Mutating a minibinder against a TfoX/Sxy family protein

The surface covered by this binder was mostly strands and loops, with a stretch of helix at one side. It mixed aromatic and aliphatic side chains with polar ones, including several lysines and an arginine. It belonged to a TfoX/Sxy family protein from Spartinivicinus, and the sequence used may be just one domain of that protein.

Target sequence: MTATSITSTNEFIQTVQQLLKPLGDIGGKQIFGGYGLQIAAKQFAIIRGTTIYFRVDDITRQKYLDKGMQPFSYASTKGIVKVKQYYEAPEELIKYPTLLVKWAKEAVDIVVNKT

Starting binder, a helical minibinder of 94 residues: SFEELSDEEQKDKLRDLRDYLDHQLKEAGVSEEDRKRLVKLYDDKIENIEDGPLDFDVMRGEMVRAAKDAENREKAREIIENFFDFMEEILRDQ

The two are predicted to dock like this:
């Protein structure tokens, strides 16, 4: 019932924001490439359609790769450009809010601790 | 890292980002005329990379100012600001 009741990107964004409340005040903008989730004015995730892409670093990227997750990407006139700083979160995380928050916390720590 | 790339490799990455910027401006309804003007300003800056390192803060300021002349100026300005945040994040990280 829950997965089939998410019928639009706006509903999905609202659901994710609600699930991530334990992290604090989650902001966002609908401006480029999808919808950017922010905390303390720092973007830690991108939502496009019903896919979450979390910010990663060289350490955290590995578990995404191990699960076969793809990077955020966009088209140029020369082909597909991959953005290795953002990786697709496994779709099943939406069903496990505590785990989703844990993965999101890693992304938040990367962006708020960068100088 | 971006700074370690040759001038031509740097230009290639910046041109890929230009294509993405143009796409985002189009999706937001910024007119073709305004998009071409903004993209030209960007292109003029990156094609002079041999004259010295690019100053992304200066580029941002110039493009934000140019976006204020667009019909859809509030949206164009927001896209330009977020574009430079995105570009600096992905070019300077890793």
């Amino acid at each position: 019932m829950t997965a089939t009741s998410i019928t639009s990107t706006n509903e999905f964004i609202q659901t994710v924001q609600q699930l991530l409340k334990p992290l604090g005040d989650i902001g966002g903008k609908q401006i480029f490439g999808g919808y950017g989730l922010q905390i303390a004015a720092k973007q830690f995730a991108i939502i496009r359609g019903t896919t979450i892409y979390f910010r990663v670093d060289d350490i955290t990227r590995q578990k995404y790769l191990d699960k076969g997750m793809q990077p955020f990407s966009y088209a140029s006139t020369k082909g597909i450009v991959k953005v290795k700083q953002y990786y697709e979160a496994p779709e099943e995380l939406i069903k496990y809010p505590t785990l989703l928050v844990k993965w999101a916390k890693e992304a938040v720590d990367i962006v708020v601790n960068k100088t | 890292s971006f700074e370690e790339l040759s001038d031509e490799e740097q230009k290639d990455k910046l041109r890929d980002l230009r294509d993405y910027l143009d796409h985002q401006l189009k999706e937001a309804g910024v007119s073709e005329e305004d998009r071409k003007r903004l993209v030209k300003l960007y292109d003029d800056k990156i094609e002079n990379i041999e004259d010295g390192p690019l100053d992304f803060d200066v580029m941002r300021g110039e493009m934000v100012r140019a976006a204020k002349d667009a019909e859809n100026r509030e949206k164009a300005r927001e896209i330009i600001e977020n574009f430079f945040d995105f570009m600096e994040e992905i070019l300077r990280d890793q």

Every structure and binding outcome here was computed, with no experiment behind it. The binder met the target with its first and fourth helices. A script chose the mutations, and each variant was built on and compared with the best design so far, called the reference.

1. Leu17Phe changed a residue in the binder's first helix that only grazed the target's Tyr74. The prediction was a likely setback, and the starting design remained the reference. The variant could not be placed reliably on the target, so there were no new contacts to explain the loss.

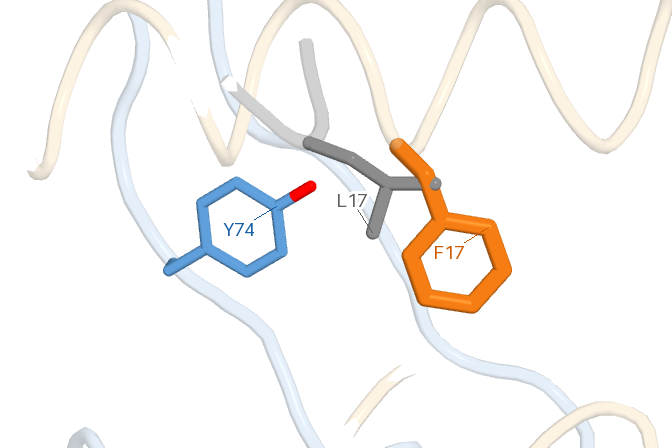
Leu17Phe near the target's Tyr74, with the old side chain in gray, the new one in orange and target residues in blue. Throughout, dashed lines are the polar contacts of just the one model drawn; the text goes by what most predictions agree on, which may be fewer bonds.

2. Asp16Ser, Glu78Met and Glu89Lys came together. Asp16 had formed a salt bridge with the target's Lys78, hydrogen-bonded to Ser76 and rested against Val81. The binder's Glu78 had no lasting contact, while Glu89 paired with the target's Arg55 and hydrogen-bonded to its Tyr86. With all three installed, the model predicted an inferior binder, and they were dropped. No dependable pose emerged. Removing acids from beside positive target residues, and putting a lysine near Arg55, plausibly hurt, though no single mutation could be blamed.

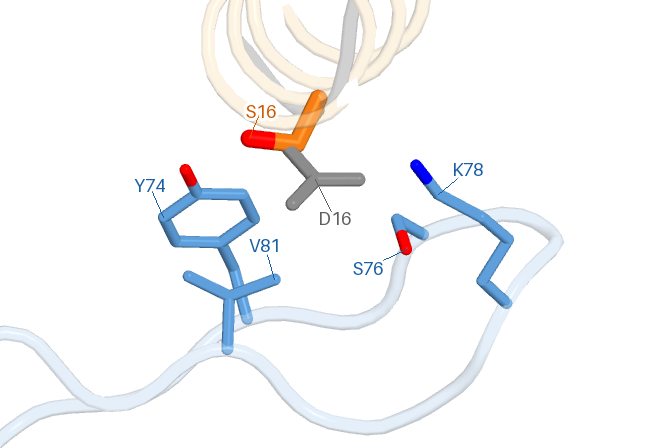
Asp16Ser, with the variant laid onto the earlier design's pose, beside the target's Tyr74, Ser76, Lys78 and Val81.

3. Ile90Leu altered a fourth-helix residue that lay against the target's Val83 and made a backbone hydrogen bond with Gln85. Predicted recognition of the target deteriorated, so the reference stood. The model settled on no clear binding position, leaving it unexplained why so conservative a swap mattered in this design.

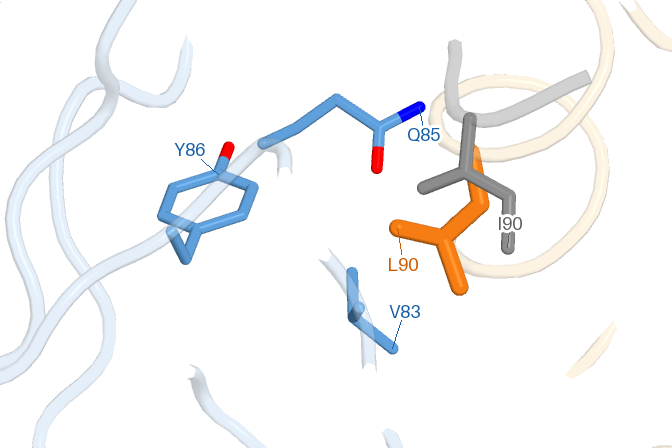
Ile90Leu with the target's Val83, Gln85 and Tyr86.

4. Glu89Asp shortened the acid that paired with the target's Arg55 and both touched and hydrogen-bonded to its Tyr86. After this mutation the binder was predicted to bind tighter, and it became the reference. Asp89 made the same contacts, so these did not explain the gain. Aspartate has one fewer rotatable bond, and may have held the charge in place more firmly.

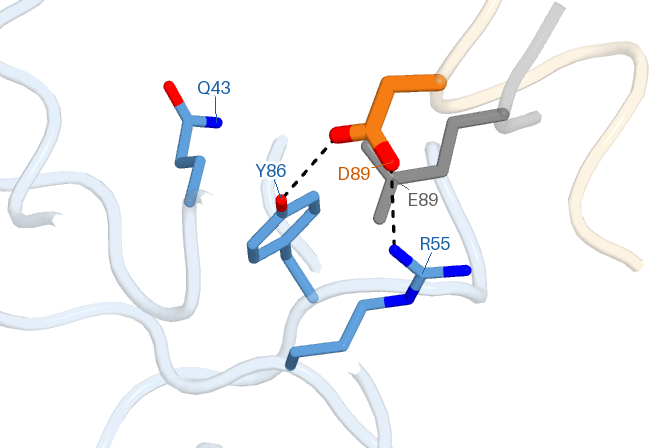
Glu89Asp with the target's Gln43, Arg55 and Tyr86.

5. Leu21Tyr replaced a first-helix leucine that leaned on the target's Phe32. In the computed comparison, the variant bound far less strongly than the reference and was discarded. It had no trustworthy pose. A larger ring with a polar tip may have fitted poorly against Phe32 or between the binder's own helices.

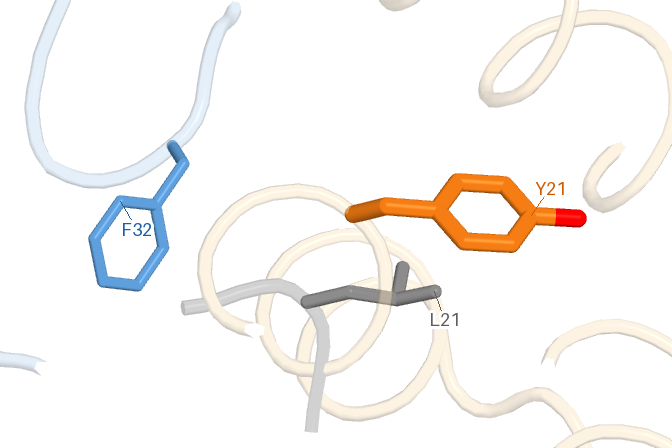
Leu21Tyr beside the target's Phe32.

6. Asn82Trp put a large aromatic where a small amide in the fourth helix had touched the target's Ile31. The model flagged it as probably tighter, and it became the reference. Trp82 lay against the target's Lys29 and Ile31 and hydrogen-bonded to Gln43. Tryptophan likely suited this spot because it offers both a broad nonpolar face and a hydrogen-bond donor. The pose also shifted. The binder's Tyr20, Leu21 and Ile79 left the target's Phe32, while Glu27 met it and Gln24 hydrogen-bonded to its backbone. Asp19 gained a hydrogen bond to the target's Ser76.

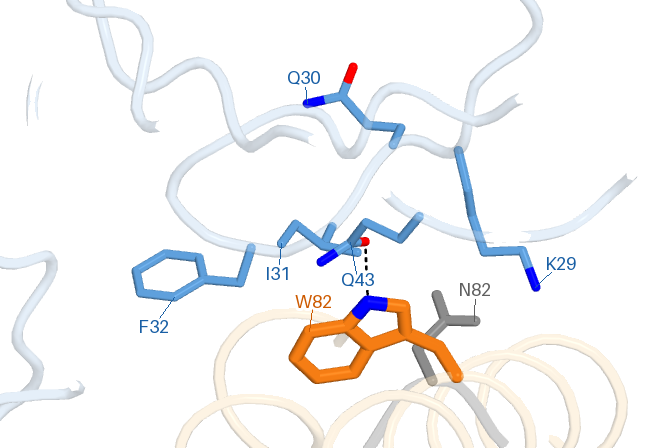
Asn82Trp with the target's Lys29, Gln30, Ile31, Phe32 and Gln43.

7. Arg15Glu reversed the charge of a first-helix residue that had no persistent contact with the target. It was predicted to be an improvement and was carried forward. Glu15 formed a salt bridge with the target's Lys78, joining the binder's Asp12 and Asp16 around that lysine. An arginine that could repel Lys78 had given way to an acid that attracted it, which was the likely benefit.

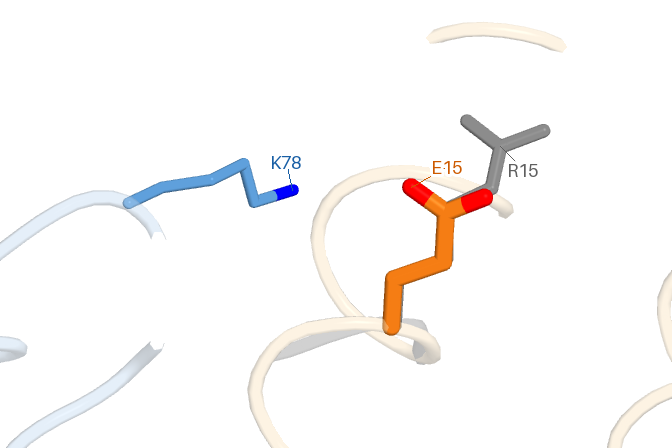
Arg15Glu and the target's Lys78.

8. Asp19Trp replaced an acid that hydrogen-bonded to the target's Ser76 and Thr77, including the Thr77 backbone. With tryptophan installed, the binder was expected to prove inferior, and the reference was kept. Trp19 still touched both residues but lost the hydrogen bonds. The binder's Asp12 and Asp16 also lost hydrogen bonds to this loop, although Asp16 and Tyr20 found new contacts with the target's Tyr74 and Phe32, respectively. The polar loop apparently needed an acceptor more than it needed bulk.

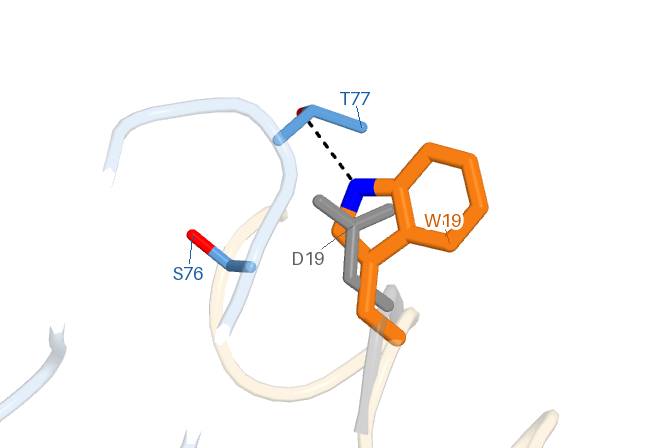
Asp19Trp against the target's Ser76 and Thr77.

9. Tyr20Arg exchanged a binder ring that rested on the target's Tyr74 for a long, positive side chain. Modelled recognition of the target deteriorated sharply, and the mutation was rejected. No reliable complex was found. A charge is costly to bury among aromatic rings, and a positive one was probably especially unwelcome on this lysine-rich face.

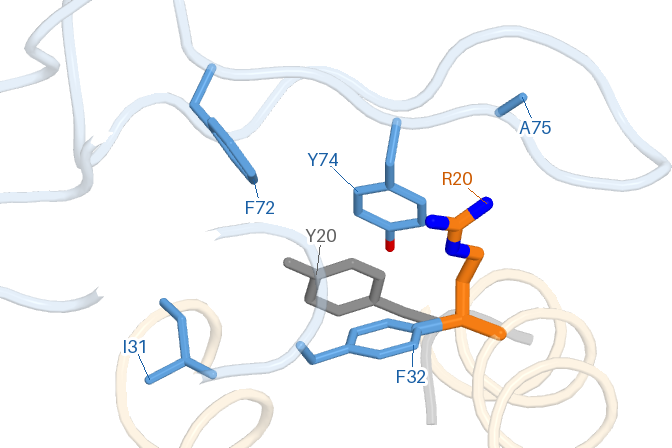
Tyr20Arg with the target's Ile31, Phe32, Phe72, Tyr74 and Ala75.

10. Glu15Asp and Asp89Pro changed the binder's acids that paired with the target's Lys78 and Arg55, respectively. After these mutations the binder was predicted to bind much more loosely, and neither was kept. Its position on the target became uncertain. Proline was the stronger suspect, since it removes the charge and tends to disrupt a helix, but the shorter reach of Asp15 was not tested separately.

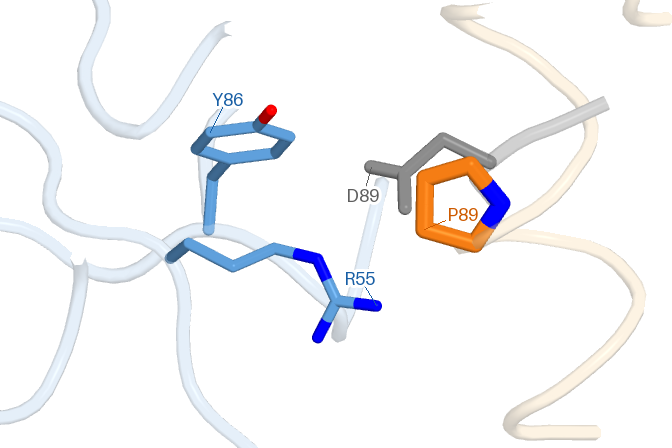
Asp89Pro with the target's Arg55 and Tyr86.

11. Ile90Leu returned on the updated reference, where Ile90 touched the target's Val83 and Gln85 and kept its backbone hydrogen bond with Gln85. The variant was computed to bind about as strongly as the reference, which stayed in place. Leu90 preserved those contacts and also reached the target's Tyr86, with no evident benefit. The contrast with variant 3 suggested that the mutations adopted since had made the interface more tolerant.

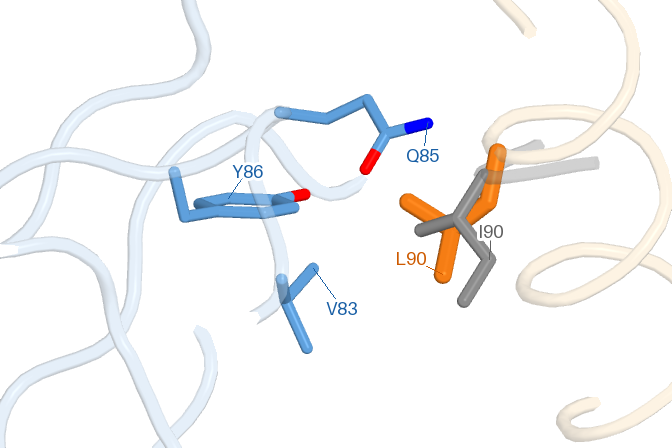
Ile90Leu beside the target's Val83, Gln85 and Tyr86.

12. Arg65Glu, Ala70Ser and Ile90Leu were combined. Arg65, in the binder's third helix, and Ala70, in a loop, had no regular contact with the target, while Ile90 sat against its Val83 and Gln85. The prediction flagged the trio as probably tighter, and all three entered the reference. Leu90 again added the target's Tyr86, and Glu65 and Ser70 stayed out of the interface. Because Leu90 alone had been neutral, the gain seemed to need at least one of the other two. The contacts did not explain it, although a more negative binder might suit this positive surface.

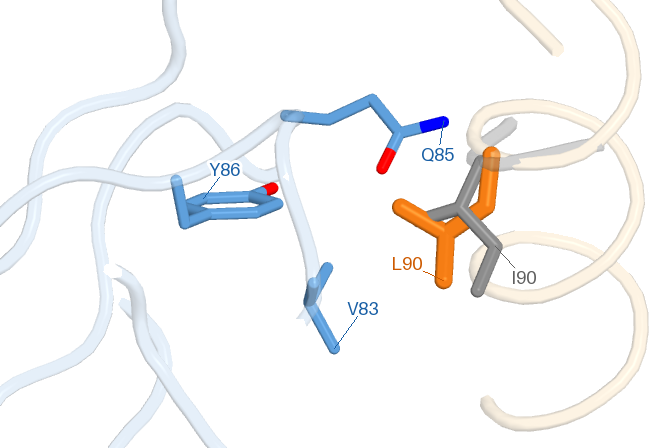
Ile90Leu in the combined variant, with the target's Val83, Gln85 and Tyr86.

13. Trp82Thr and Asp93Ser shrank two fourth-helix residues. Trp82 had engaged the target's Lys29, Ile31 and Gln43, and Asp93 had formed salt bridges with its Arg55 and Lys114. The pair was predicted to be a severe setback and was dropped. The model found no convincing pose. Threonine cannot cover as much surface as tryptophan, and serine cannot form a salt bridge, so either loss or both could have been responsible.

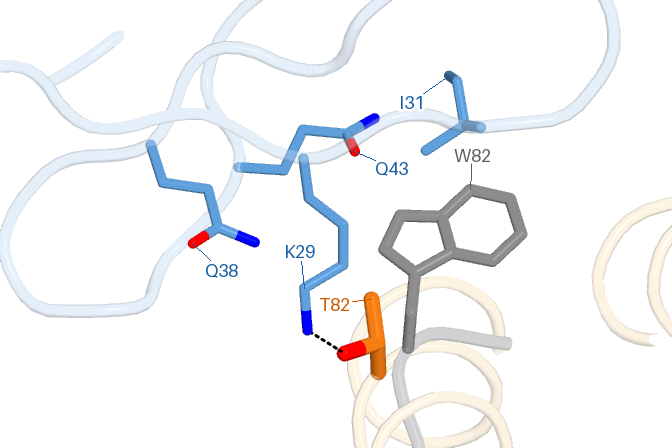
Trp82Thr with the target's Lys29, Ile31, Gln38 and Gln43.

14. Leu17Phe and Tyr20Met changed neighbors on the first helix. Leu17 had only brushed the target's Tyr74, while Tyr20 lay against Phe72 and Tyr74. With both installed, the model predicted a superior binder, which became the reference. Phe17 still only brushed Tyr74, but Met20 now spanned the target's Phe32 and Tyr74. The binder's Trp82 and Phe86 also reached Phe32, and Phe86 met the target's Ile46. The binder's His23 and Glu27 left Phe32, and Asp16 no longer pressed against the target's Ser76. Flexible methionine may have let nonpolar side chains close around Phe32. It may also have made room for Phe17, which had fared poorly in variant 1 with tyrosine at position 20, but neither mutation was tested alone on this reference.

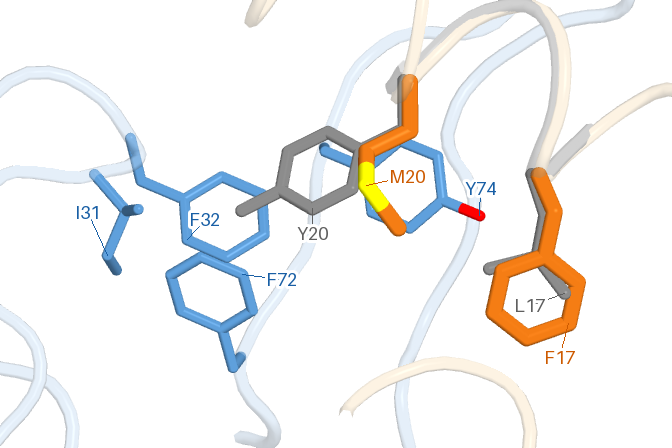
Tyr20Met and Leu17Phe with the target's Ile31, Phe32, Phe72 and Tyr74.

15. Gln24Met and Glu78Tyr were tried together. The binder's Gln24 had touched the target's Phe32 and hydrogen-bonded to its backbone, and the binder's Glu78 had rested on the target's Lys29. Predicted recognition deteriorated greatly, so the reference held. Met24 still touched Phe32 but lacked the hydrogen bond, while Tyr78 stayed on Lys29 and gained a hydrogen bond to the backbone of the target's Gln30. The binder's Trp82 and Phe86 both came away from Phe32. A loosened grip on that ring was a plausible cause, though it could not be assigned to either mutation.

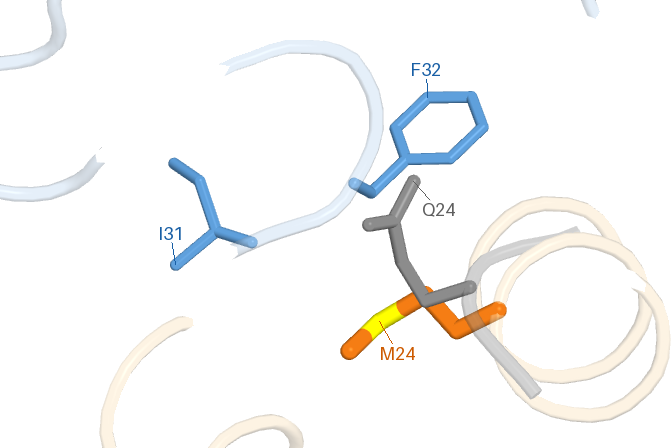
Gln24Met beside the target's Ile31 and Phe32.

16. Met20Phe put a ring where methionine had spanned the target's Phe32 and Tyr74. After the mutation the binder was expected to bind more loosely, and Met20 was retained. Phe20 lay against the target's Phe72 and Tyr74, as tyrosine had. The binder's Glu27 returned to Phe32, Trp82 and Phe86 left it, and Phe86 lost the target's Ile46. This near reversal of variant 14 suggested that a rigid ring at position 20 worked against the closer packing around Phe32.

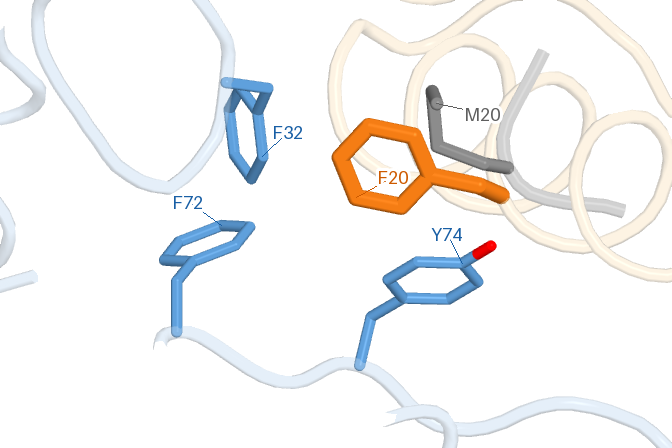
Met20Phe with the target's Phe32, Phe72 and Tyr74.

17. Phe17Asn made a small polar residue out of a binder ring that had only skimmed the target's Tyr74. The variant was computed to bind far less strongly than the reference and was set aside. Asn17 skimmed Tyr74 too, but the binder's Met20, Gln24 and Trp82 no longer lay against the target's Phe32, which met Glu27 and Ala28 instead. Position 17 therefore seemed to act indirectly, perhaps as nonpolar support that held the binder's helices in place.

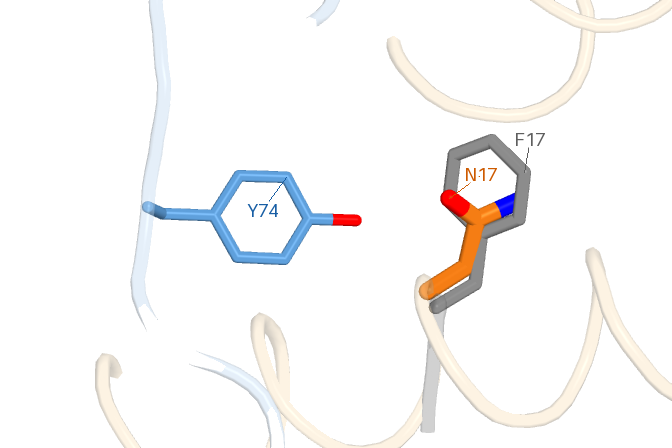
Phe17Asn near the target's Tyr74.

18. Glu78Trp, Phe86Trp and Gln94Leu all added nonpolar bulk. The binder's Glu78 had touched the target's Lys29, its Phe86 had nestled against the target's Phe32, Ile46 and Tyr86, and its terminal Gln94 had grazed Lys84 and Gln85. The model flagged the variant as probably looser, and the reference was unchanged. The new residues kept those contacts, and Trp86 added the target's Val83. However, the binder's Arg92 now sat close to the target's Arg55. That repulsion, or the loss of an acid beside Lys29, may have outweighed the extra packing, but the three mutations were not separated.

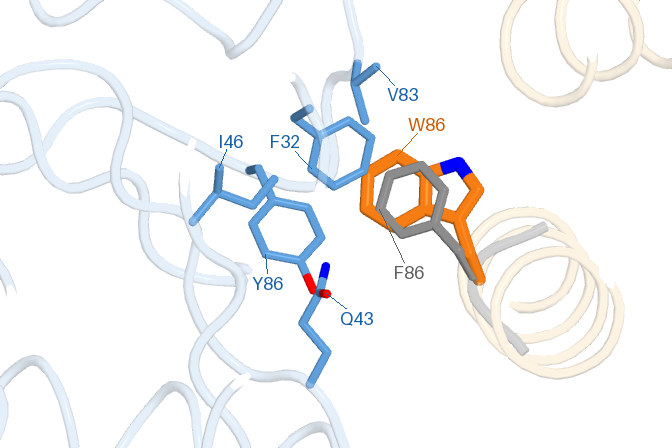
Phe86Trp with the target's Phe32, Gln43, Ile46, Val83 and Tyr86.

The best design overall was variant 14, which carried Arg15Glu, Leu17Phe, Tyr20Met, Arg65Glu, Ala70Ser, Asn82Trp, Glu89Asp and Ile90Leu. It was predicted to bind far better than the starting design, and its interface was modelled with confidence.

Final binder sequence: SFEELSDEEQKDKLEDFRDMLDHQLKEAGVSEEDRKRLVKLYDDKIENIEDGPLDFDVMRGEMVEAAKDSENREKAREIIEWFFDFMEDLLRDQ

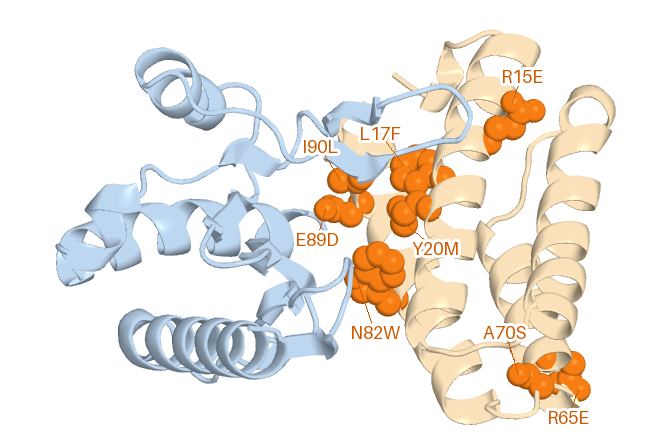
The whole final complex, with the target in pale blue, the binder in pale orange and side chains that differ from the start as orange spheres.

For this target, the predictions favored a nonpolar center gathered around its Phe32. On the binder, that meant flexible methionine at 20, phenylalanine at 86, and tryptophan at 82, which also covered the target's Lys29 and Ile31 and hydrogen-bonded to Gln43. The binder's Gln24 held the Phe32 backbone, a nonpolar residue at 17 appeared to provide support, and leucine or isoleucine at 90 covered the target's Val83 once the rest of the interface had improved.

Around that center, the predictions favored acids. The binder's Asp12, Glu15 and Asp16 surrounded the target's Lys78, and Asp19 hydrogen-bonded to its Ser76 and Thr77. On the fourth helix, Asp89 and Asp93 paired with the target's Arg55, with Asp93 also reaching Lys114. The predictions argued against positive charge facing these sites and against giving up their salt bridges or hydrogen bonds. They also disfavored arginine or phenylalanine at binder position 20, tyrosine at 21 and a small polar residue at 17. Extra contacts alone did not reliably help, and packing around the target's Phe32 was worth checking after every mutation.